# Side-chain swaps in a nanobody designed against a YlbF family regulator

Target, a bacterial YlbF family regulator: MDIIKMAREMGKEIQKSEIYANLNAAKKNNDEDEQLQDLIGQFNLKRIAINNQINDNQKHDEDEMRKLDSELKEIYNKILTNENMAAYNDAKNAMDDLMNQVSTILMHSVNGADPETCPSKQESGCSGSCSSCSGCH

Starting nanobody, numbered sequentially along its chain: QVQLQESGGGLVQSGGSLRLSCAASRNTPVLVSMGWYRQAPGNQRELVASILINDSTKYVDSVKGRFTISRDIAENTVYLQMNSLNPEDTAVYYCKGTDGIFYDGDDYWGKGTQVTVSS

This is the structural model for those sequences.
Amino acid sequence: MDIIKMAREMGKEIQKSEIYANLNAAKKNNDEDEQLQDLIGQFNLKRIAINNQINDNQKHDEDEMRKLDSELKEIYNKILTNENMAAYNDAKNAMDDLMNQVSTILMHSVNGADPETCPSKQESGCSGSCSSCSGCH
Amino acid sequence: QVQLQESGGGLVQSGGSLRLSCAASRNTPVLVSMGWYRQAPGNQRELVASILINDSTKYVDSVKGRFTISRDIAENTVYLQMNSLNPEDTAVYYCKGTDGIFYDGDDYWGKGTQVTVSS
């Protein structure tokens, strides 16, 4: 069996998964949420404004910087509490978890562990290698 | 180009304290996430602490209660206050920043600063 061919088949199975479908739907919902996209634009403009204040050696006003910082945090929190962004973050985390599990199995396999029985999740305190993790938990 | 510059590392006795700083280069927009990773010889780089732009923080369990991450928007700088240091904290500490809210933007790394804790 060609390892690269197996990886291509895994890619096809990922694209059939509910995780993939949820991520794409959530991304589409974010892109079509005009209020969310406006907030993201405002956030980016505020970041630029803060950066210009930081880099202007003669325009350093602590009260203005606190105001800009407070406004930036407020916009950021509105973005994070937007229902479509929250759903996107959940879907992204699920996809990241899947990819981490795949990578962990592959890492253990390269290190000589049995791919059928090795952990699919990394364990704290095991020096970042699961080949030794049978004794860690 | 985003460049991150760490400072504040050094040699300290067990039980001591250090404060690490990481300054972003001029013309760097405020980063959405900044944090500290460390790597001891023979080990993988591990997360130590991170801070989001809304001041939400995360810490690895081994440093909770001893380390505090904070940031200063006016100086475009993130800090790691390290108290009650022990030899197990000996490592090169790297600053990391990210600029993505949506679709996870680019990651940026500093060059690292050595922290050595003697017994």
């Amino acid at each position: 069996m060609d390892i690269i061919k197996m990886a291509r088949e895994m890619g096809k199975e990922i694209q059939k998964s509910e995780i993939y479908a949820n991520l794409n739907a959530a991304k589409k919902n974010n892109d079509e949420d005009e209020q969310l996209q406006d907030l993201i634009g405002q956030f980016n403009l505020k970041r630029i404004a803060i950066n210009n204040q930081i880099n202007d050696n003669q325009k350093h006003d602590e009260d203005e910087m606190r105001k800009l910082d407070s406004e930036l945090k407020e916009i950021y929190n509105k973005i994070l509490t937007n229902e479509n962004m929250a759903a996107y973050n959940d879907a992204k985390n699920a996809m990241d978890d899947l990819m981490n599990q795949v990578s962990t199995i592959l890492m253990h396999s390269v290190n000589g562990a049995d791919p059928e029985t090795c952990p699919s999740k990394q364990e704290s305190g095991c020096s970042g290698s699961c080949s030794s993790c049978s004794g860690c938990h | 180009q985003v460049q991150l510059q760490e400072s504040g590392g050094g040699l300290v006795q067990s039980g001591g304290s250090l404060r690490l700083s990481c300054a972003a280069s001029r013309n760097t927009p405020v980063l959405v996430s900044m944090g500290w990773y460390r790597q001891a010889p023979g080990n993988q780089r591990e997360l130590v602490a991170s801070i989001l732009i809304n001041d939400s923080t995360k810490y690895v369990d081994s440093v909770k209660g001893r380390f505090t991450i904070s940031r200063d928007i006016a100086e475009n700088t993130v800090y790691l206050q390290m108290n009650s240091l022990n030899p197990e904290d000996t490592a090169v500490y790297y600053c990391k920043g990210t600029d993505g809210i949506f679709y996870d933007g680019d990651d940026y790394w500093g060059k690292g600063t050595q922290v050595t804790v003697s017994s």

All structures and outcomes here were computed, and none was measured.

## 1. T28→I/P29→S

In the binder's CDR1, T28 grazed target N51, and P29 grazed R47 and N51. The candidate's predicted association was disfavored relative to the baseline (the best design so far), and both swaps were dropped. I28 found no steady partner, and S29 only brushed target R47 and I50. The pose shifted, and binder N27 and V30 lost their hydrogen bonds to target N55 and R47, respectively, which may explain the decline.

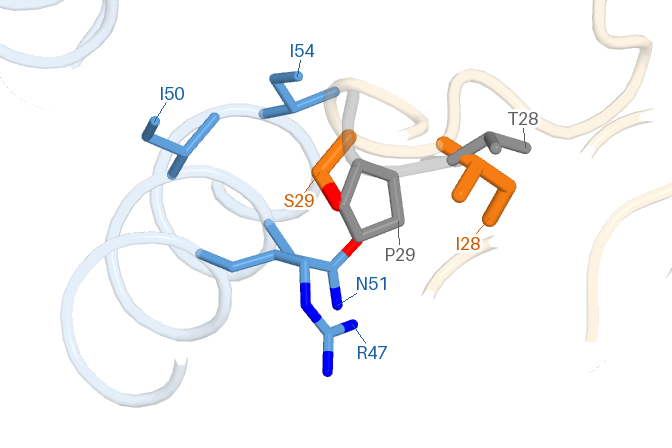
T28→I/P29→S near target R47, I50, N51 and I54, with the old binder laid onto the new pose (old side chains gray, new orange, target residues blue). Dashes in these pictures mark polar contacts in a single prediction; only those that persist from model to model count as bonds in the text.

## 2. T28→G

Binder T28, at the edge of target N51, was swapped alone. The substitution was predicted to be neutral for affinity and was not kept. G28 still grazed N51, suggesting that the threonine side chain contributed little.

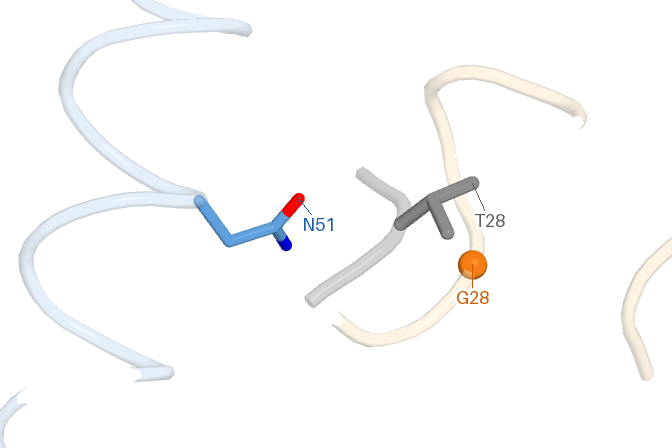
T28→G beside target N51.

## 3. N27→G

N27, in CDR1, formed hydrogen bonds with target N55, including one involving backbone. Modelled affinity after the swap stood level with the baseline, so N27 stayed. G27 merely brushed target N51 and N55, implying that these polar contacts were dispensable.

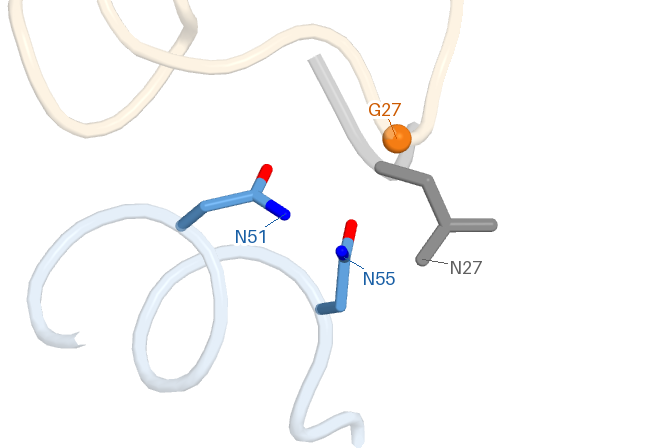
N27→G near target N51 and N55.

## 4. Y103→L

Y103, in CDR3, packed against target K27 and Y88 and hydrogen-bonded to D31. Predicted binding stayed level, and the baseline stood. L103 made only faint contact with target N89 and K92, so neither the ring nor its hydroxyl appeared essential.

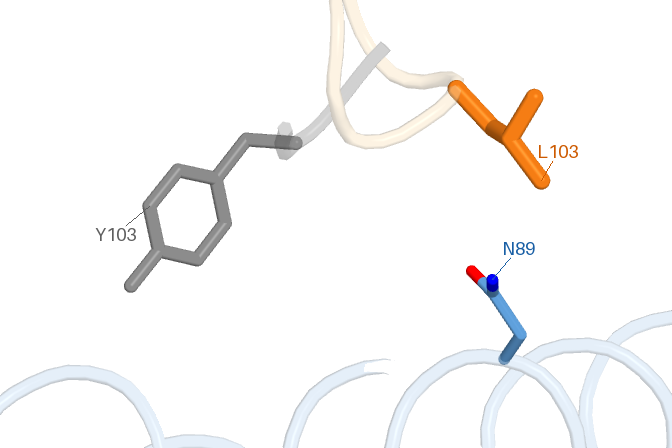
Y103→L near target N89, with the old binder laid onto the new pose.

## 5. Y103→F

This swap removed just the hydroxyl through which binder Y103 could bond to target D31. It produced unaltered binding in the prediction and was set aside. F103 rested against target Y88 and K92, again suggesting that the hydrogen bond mattered little.

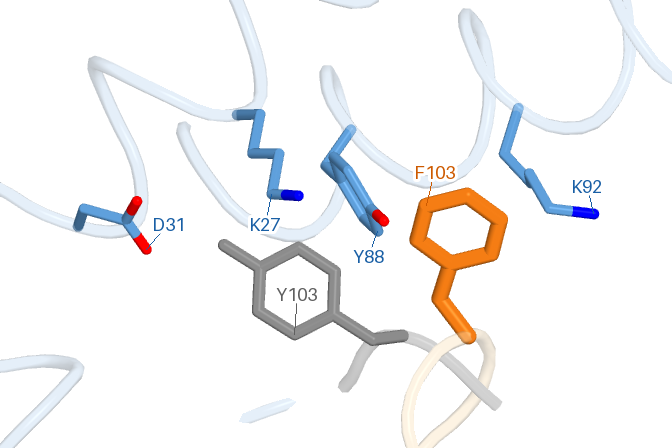
Y103→F among target K27, D31, Y88 and K92.

## 6. T28→R

A long, charged side chain replaced binder T28, which lightly touched target N51. Adding it was expected to make binding no different, and T28 was retained. In a shifted pose, R28 formed a backbone hydrogen bond with N51. Binder R26 gained a backbone bond to target N55 while N27 lost one, so the rearrangement may have been an even trade.

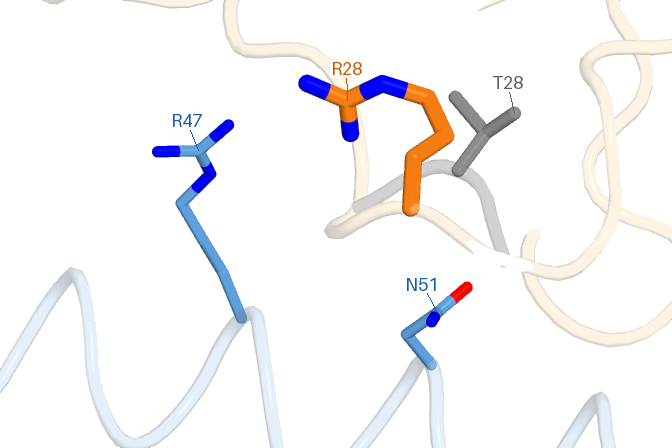
T28→R near target R47 and N51.

## 7. F102→P

F102, in CDR3, lay against target N30 and M85. The candidate's computed association was on par with the baseline, which remained in place. P102 only skimmed target Y76 and N89, but binder Y103 took over the packing on N30 and M85, perhaps compensating for the missing ring.

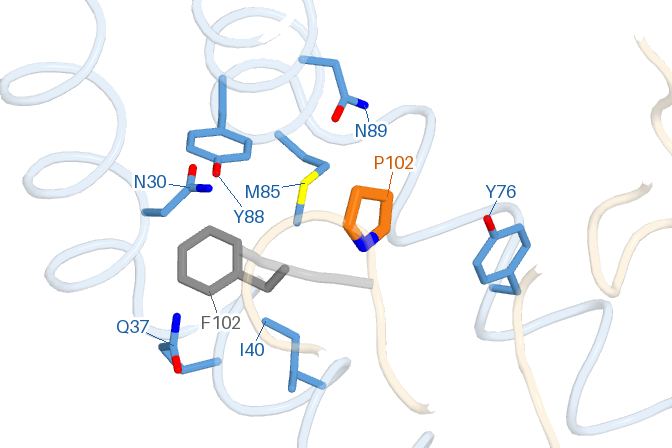
F102→P amid target N30, Q37, I40, Y76, M85, Y88 and N89.

## 8. R26→L/N54→Y

R26, in CDR1, grazed target N55 and N57, while N54, in CDR2, packed on Y76 and hydrogen-bonded to N77. The paired substitution reduced predicted affinity and was discarded. L26 had no stable contact. Y54 packed on target D69, L72, K73 and Y76 and hydrogen-bonded to D69 and K73, but the N77 bond disappeared. The pose shifted, separating binder V32 from target Y76 and binder I53 from target L72. That lost hydrophobic packing may have outweighed the gains, although neither swap was tested alone.

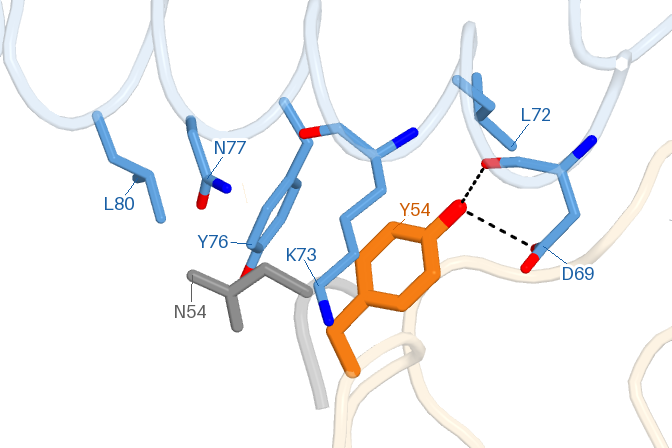
N54→Y among target D69, L72, K73, Y76, N77 and L80.

## 9. P29→L

Binder P29 sat just within reach of target R47 and N51. Modelled affinity after the swap stood above that of the baseline, and this candidate became the new baseline. L29 packed against R47, I48 and N51 on the target helix. Leucine's longer reach probably let it cover I48 and the aliphatic stem of R47, outweighing the loss of binder N27's backbone bond to target N55.

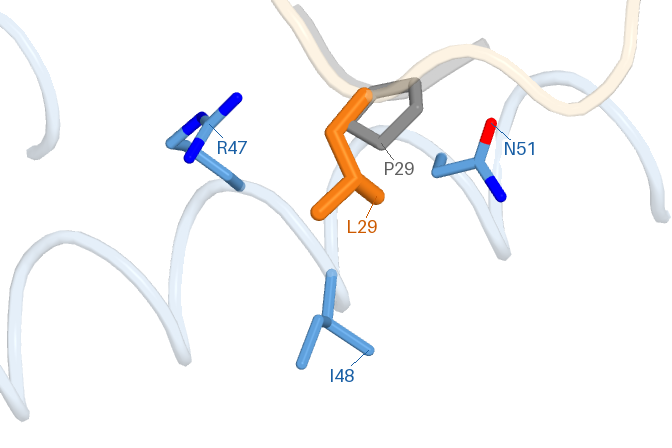
P29→L beside target R47, I48 and N51.

## 10. I101→V

I101, in CDR3, packed on target F43 and I79. Predicted binding stayed level with the shorter side chain, and isoleucine was kept. V101 only grazed F43, so the contacts did not explain why the swap was tolerated.

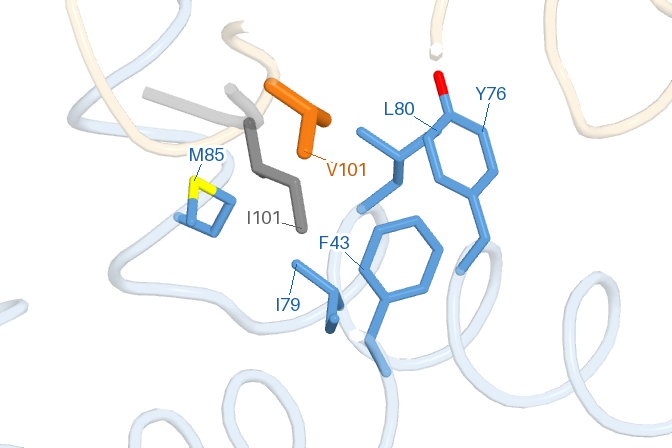
I101→V near target F43, Y76, I79, L80 and M85.

## 11. V30→P/F102→G

V30, in CDR1, made a backbone hydrogen bond with target R47 and packed on I50 and L72; binder F102 now lay against target I40. Together the swaps produced tighter predicted binding, and both entered the baseline. P30 preserved the hydrogen bond and packed on R47 and I50, while G102 lightly touched target M85 and Y88. Binder framework residue I73 also reached target I50. Proline may have steadied CDR1, or glycine may have let CDR3 settle, but their contributions could not be separated.

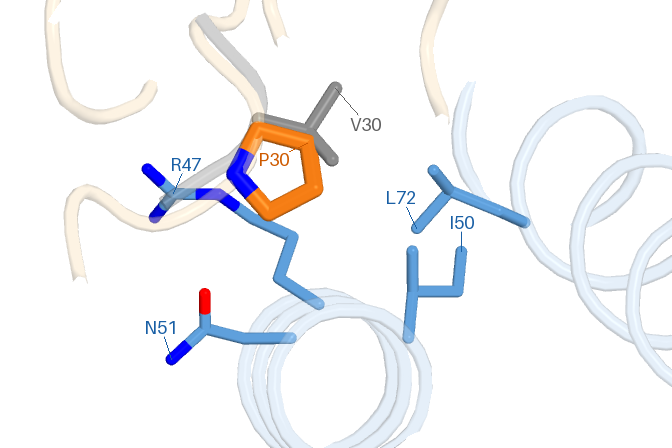
V30→P beside target R47, I50, N51 and L72.

## 12. R26→Q/L29→F

Binder R26 brushed target N55 and N57, and binder L29 packed on R47, I48 and N51. Adding these swaps was expected to make binding weaker, and neither was kept. Q26 had no lasting partner, while F29 retained leucine's. In the framework, binder I73 left target I50, and binder R71 lost both a salt bridge to target D69 and a like-charge approach to K73. The bulkier ring or the missing arginine could have been responsible; the contacts did not settle which.

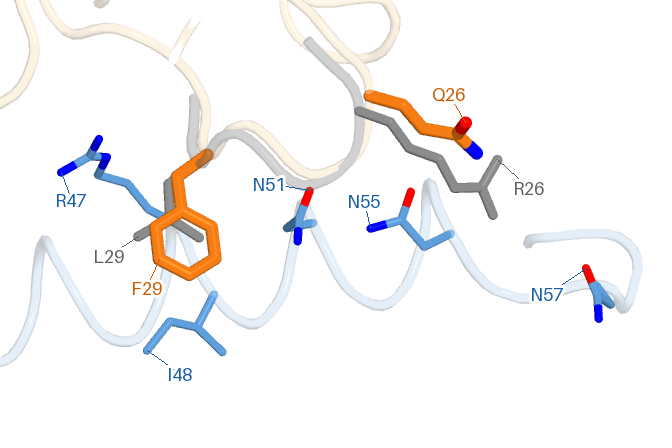
R26→Q/L29→F near target R47, I48, N51, N55 and N57.

## 13. I53→D/I101→Y

I53, in CDR2, packed on target F43, L72 and Y76, and binder I101 on F43, Y76, I79 and M85. The candidate's predicted association was strongly disfavored relative to the baseline, and it was rejected. No reliable binding arrangement emerged, so new contacts could not be assigned. Placing a charge against this hydrophobic patch, crowding it with tyrosine, or both may have disrupted the interface.

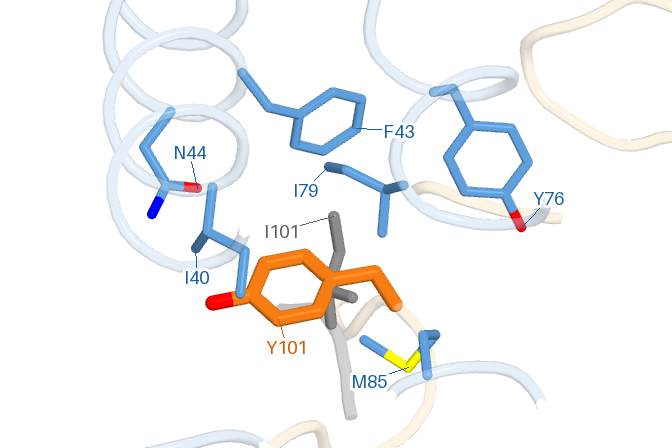
I101→Y with target I40, F43, N44, Y76, I79 and M85.

## 14. Y103→P

Binder Y103 packed on target K27, D31 and Y88 and hydrogen-bonded to D31. The substitution enhanced predicted affinity and was carried forward. P103 gave up D31 and nestled against K27, N30 and Y88. Leucine and phenylalanine had been neutral on the earlier baseline, so proline's compact shape or backbone restraint, now next to G102, may have mattered more than hydrophobicity. The framework contacts lost in candidate 12 vanished here too, suggesting that they were not essential.

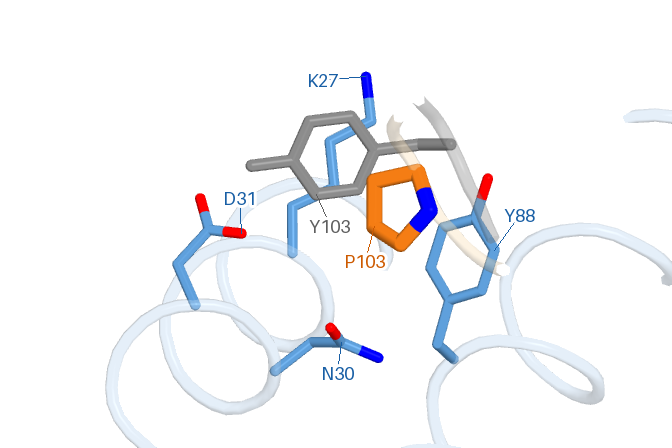
Y103→P among target K27, N30, D31 and Y88.

## 15. P30→D/I53→W

Binder P30 packed on target R47 and I50 and made a backbone bond with R47; binder I53 lay against target F43, L72 and Y76. Computed affinity after these swaps stood far below that of the baseline, which was retained. D30 kept the bond but lost the packing, and W53 contacted F43, R47 and L72 but no longer Y76. As the pose shifted, binder L29 traded its packing on target R47 and I48 for a backbone bond to R47, and binder Q44 left target M107. Lost nonpolar contact was the likely cost, though either swap could have caused it.

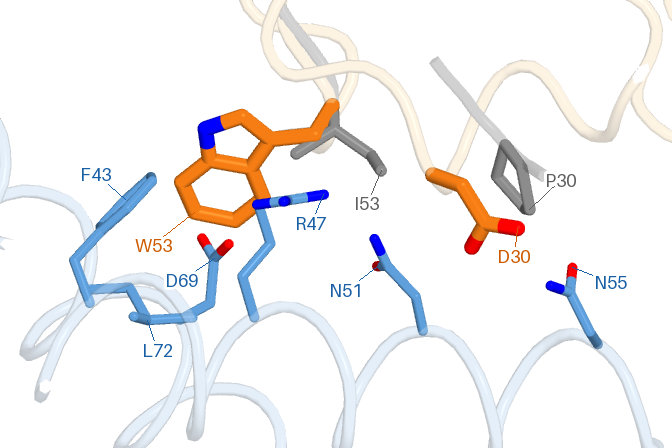
P30→D/I53→W near target F43, R47, N51, N55, D69 and L72, with the old binder laid onto the new pose.

## Final design and target preferences

Candidate 14, carrying P29→L/V30→P/F102→G/Y103→P, was the best overall, with a confidently modelled interface and far stronger predicted binding than the start.

Final sequence: QVQLQESGGGLVQSGGSLRLSCAASRNTLPLVSMGWYRQAPGNQRELVASILINDSTKYVDSVKGRFTISRDIAENTVYLQMNSLNPEDTAVYYCKGTDGIGPDGDDYWGKGTQVTVSS

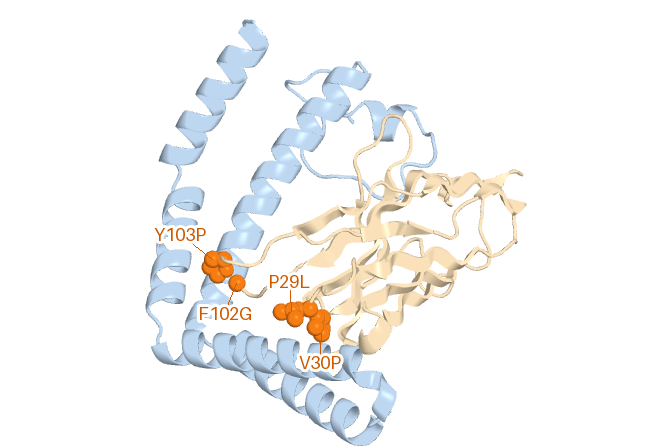
The final complex, with the target pale blue, the binder pale orange and side chains differing from the start as orange spheres.

The predictions favored aliphatic side chains of moderate size on the target's hydrophobic patch around F43, L72, Y76, I79 and M85, supplied by binder V32, I53 and I101 (where valine was tolerated). Along target R47, I48, I50 and N51, they favored leucine at binder position 29 and, jointly with G102, proline at 30. Proline at binder position 103 suited target K27, N30 and Y88.

Polar contacts completed the model, though none was tested in isolation: binder N54 with target N77, D55 with K73, D99 with R47, and framework Q44 with T104. Binder positions 27 and 28 tolerated single swaps.

The predictions argued against combinations that put aspartate at binder position 30 or 53, serine at 29, or larger aromatics at 29, 53, 54 or 101, or that replaced R26; each of these was tried only within a pair. Overall, they favored close nonpolar fit over additional hydrogen bonds.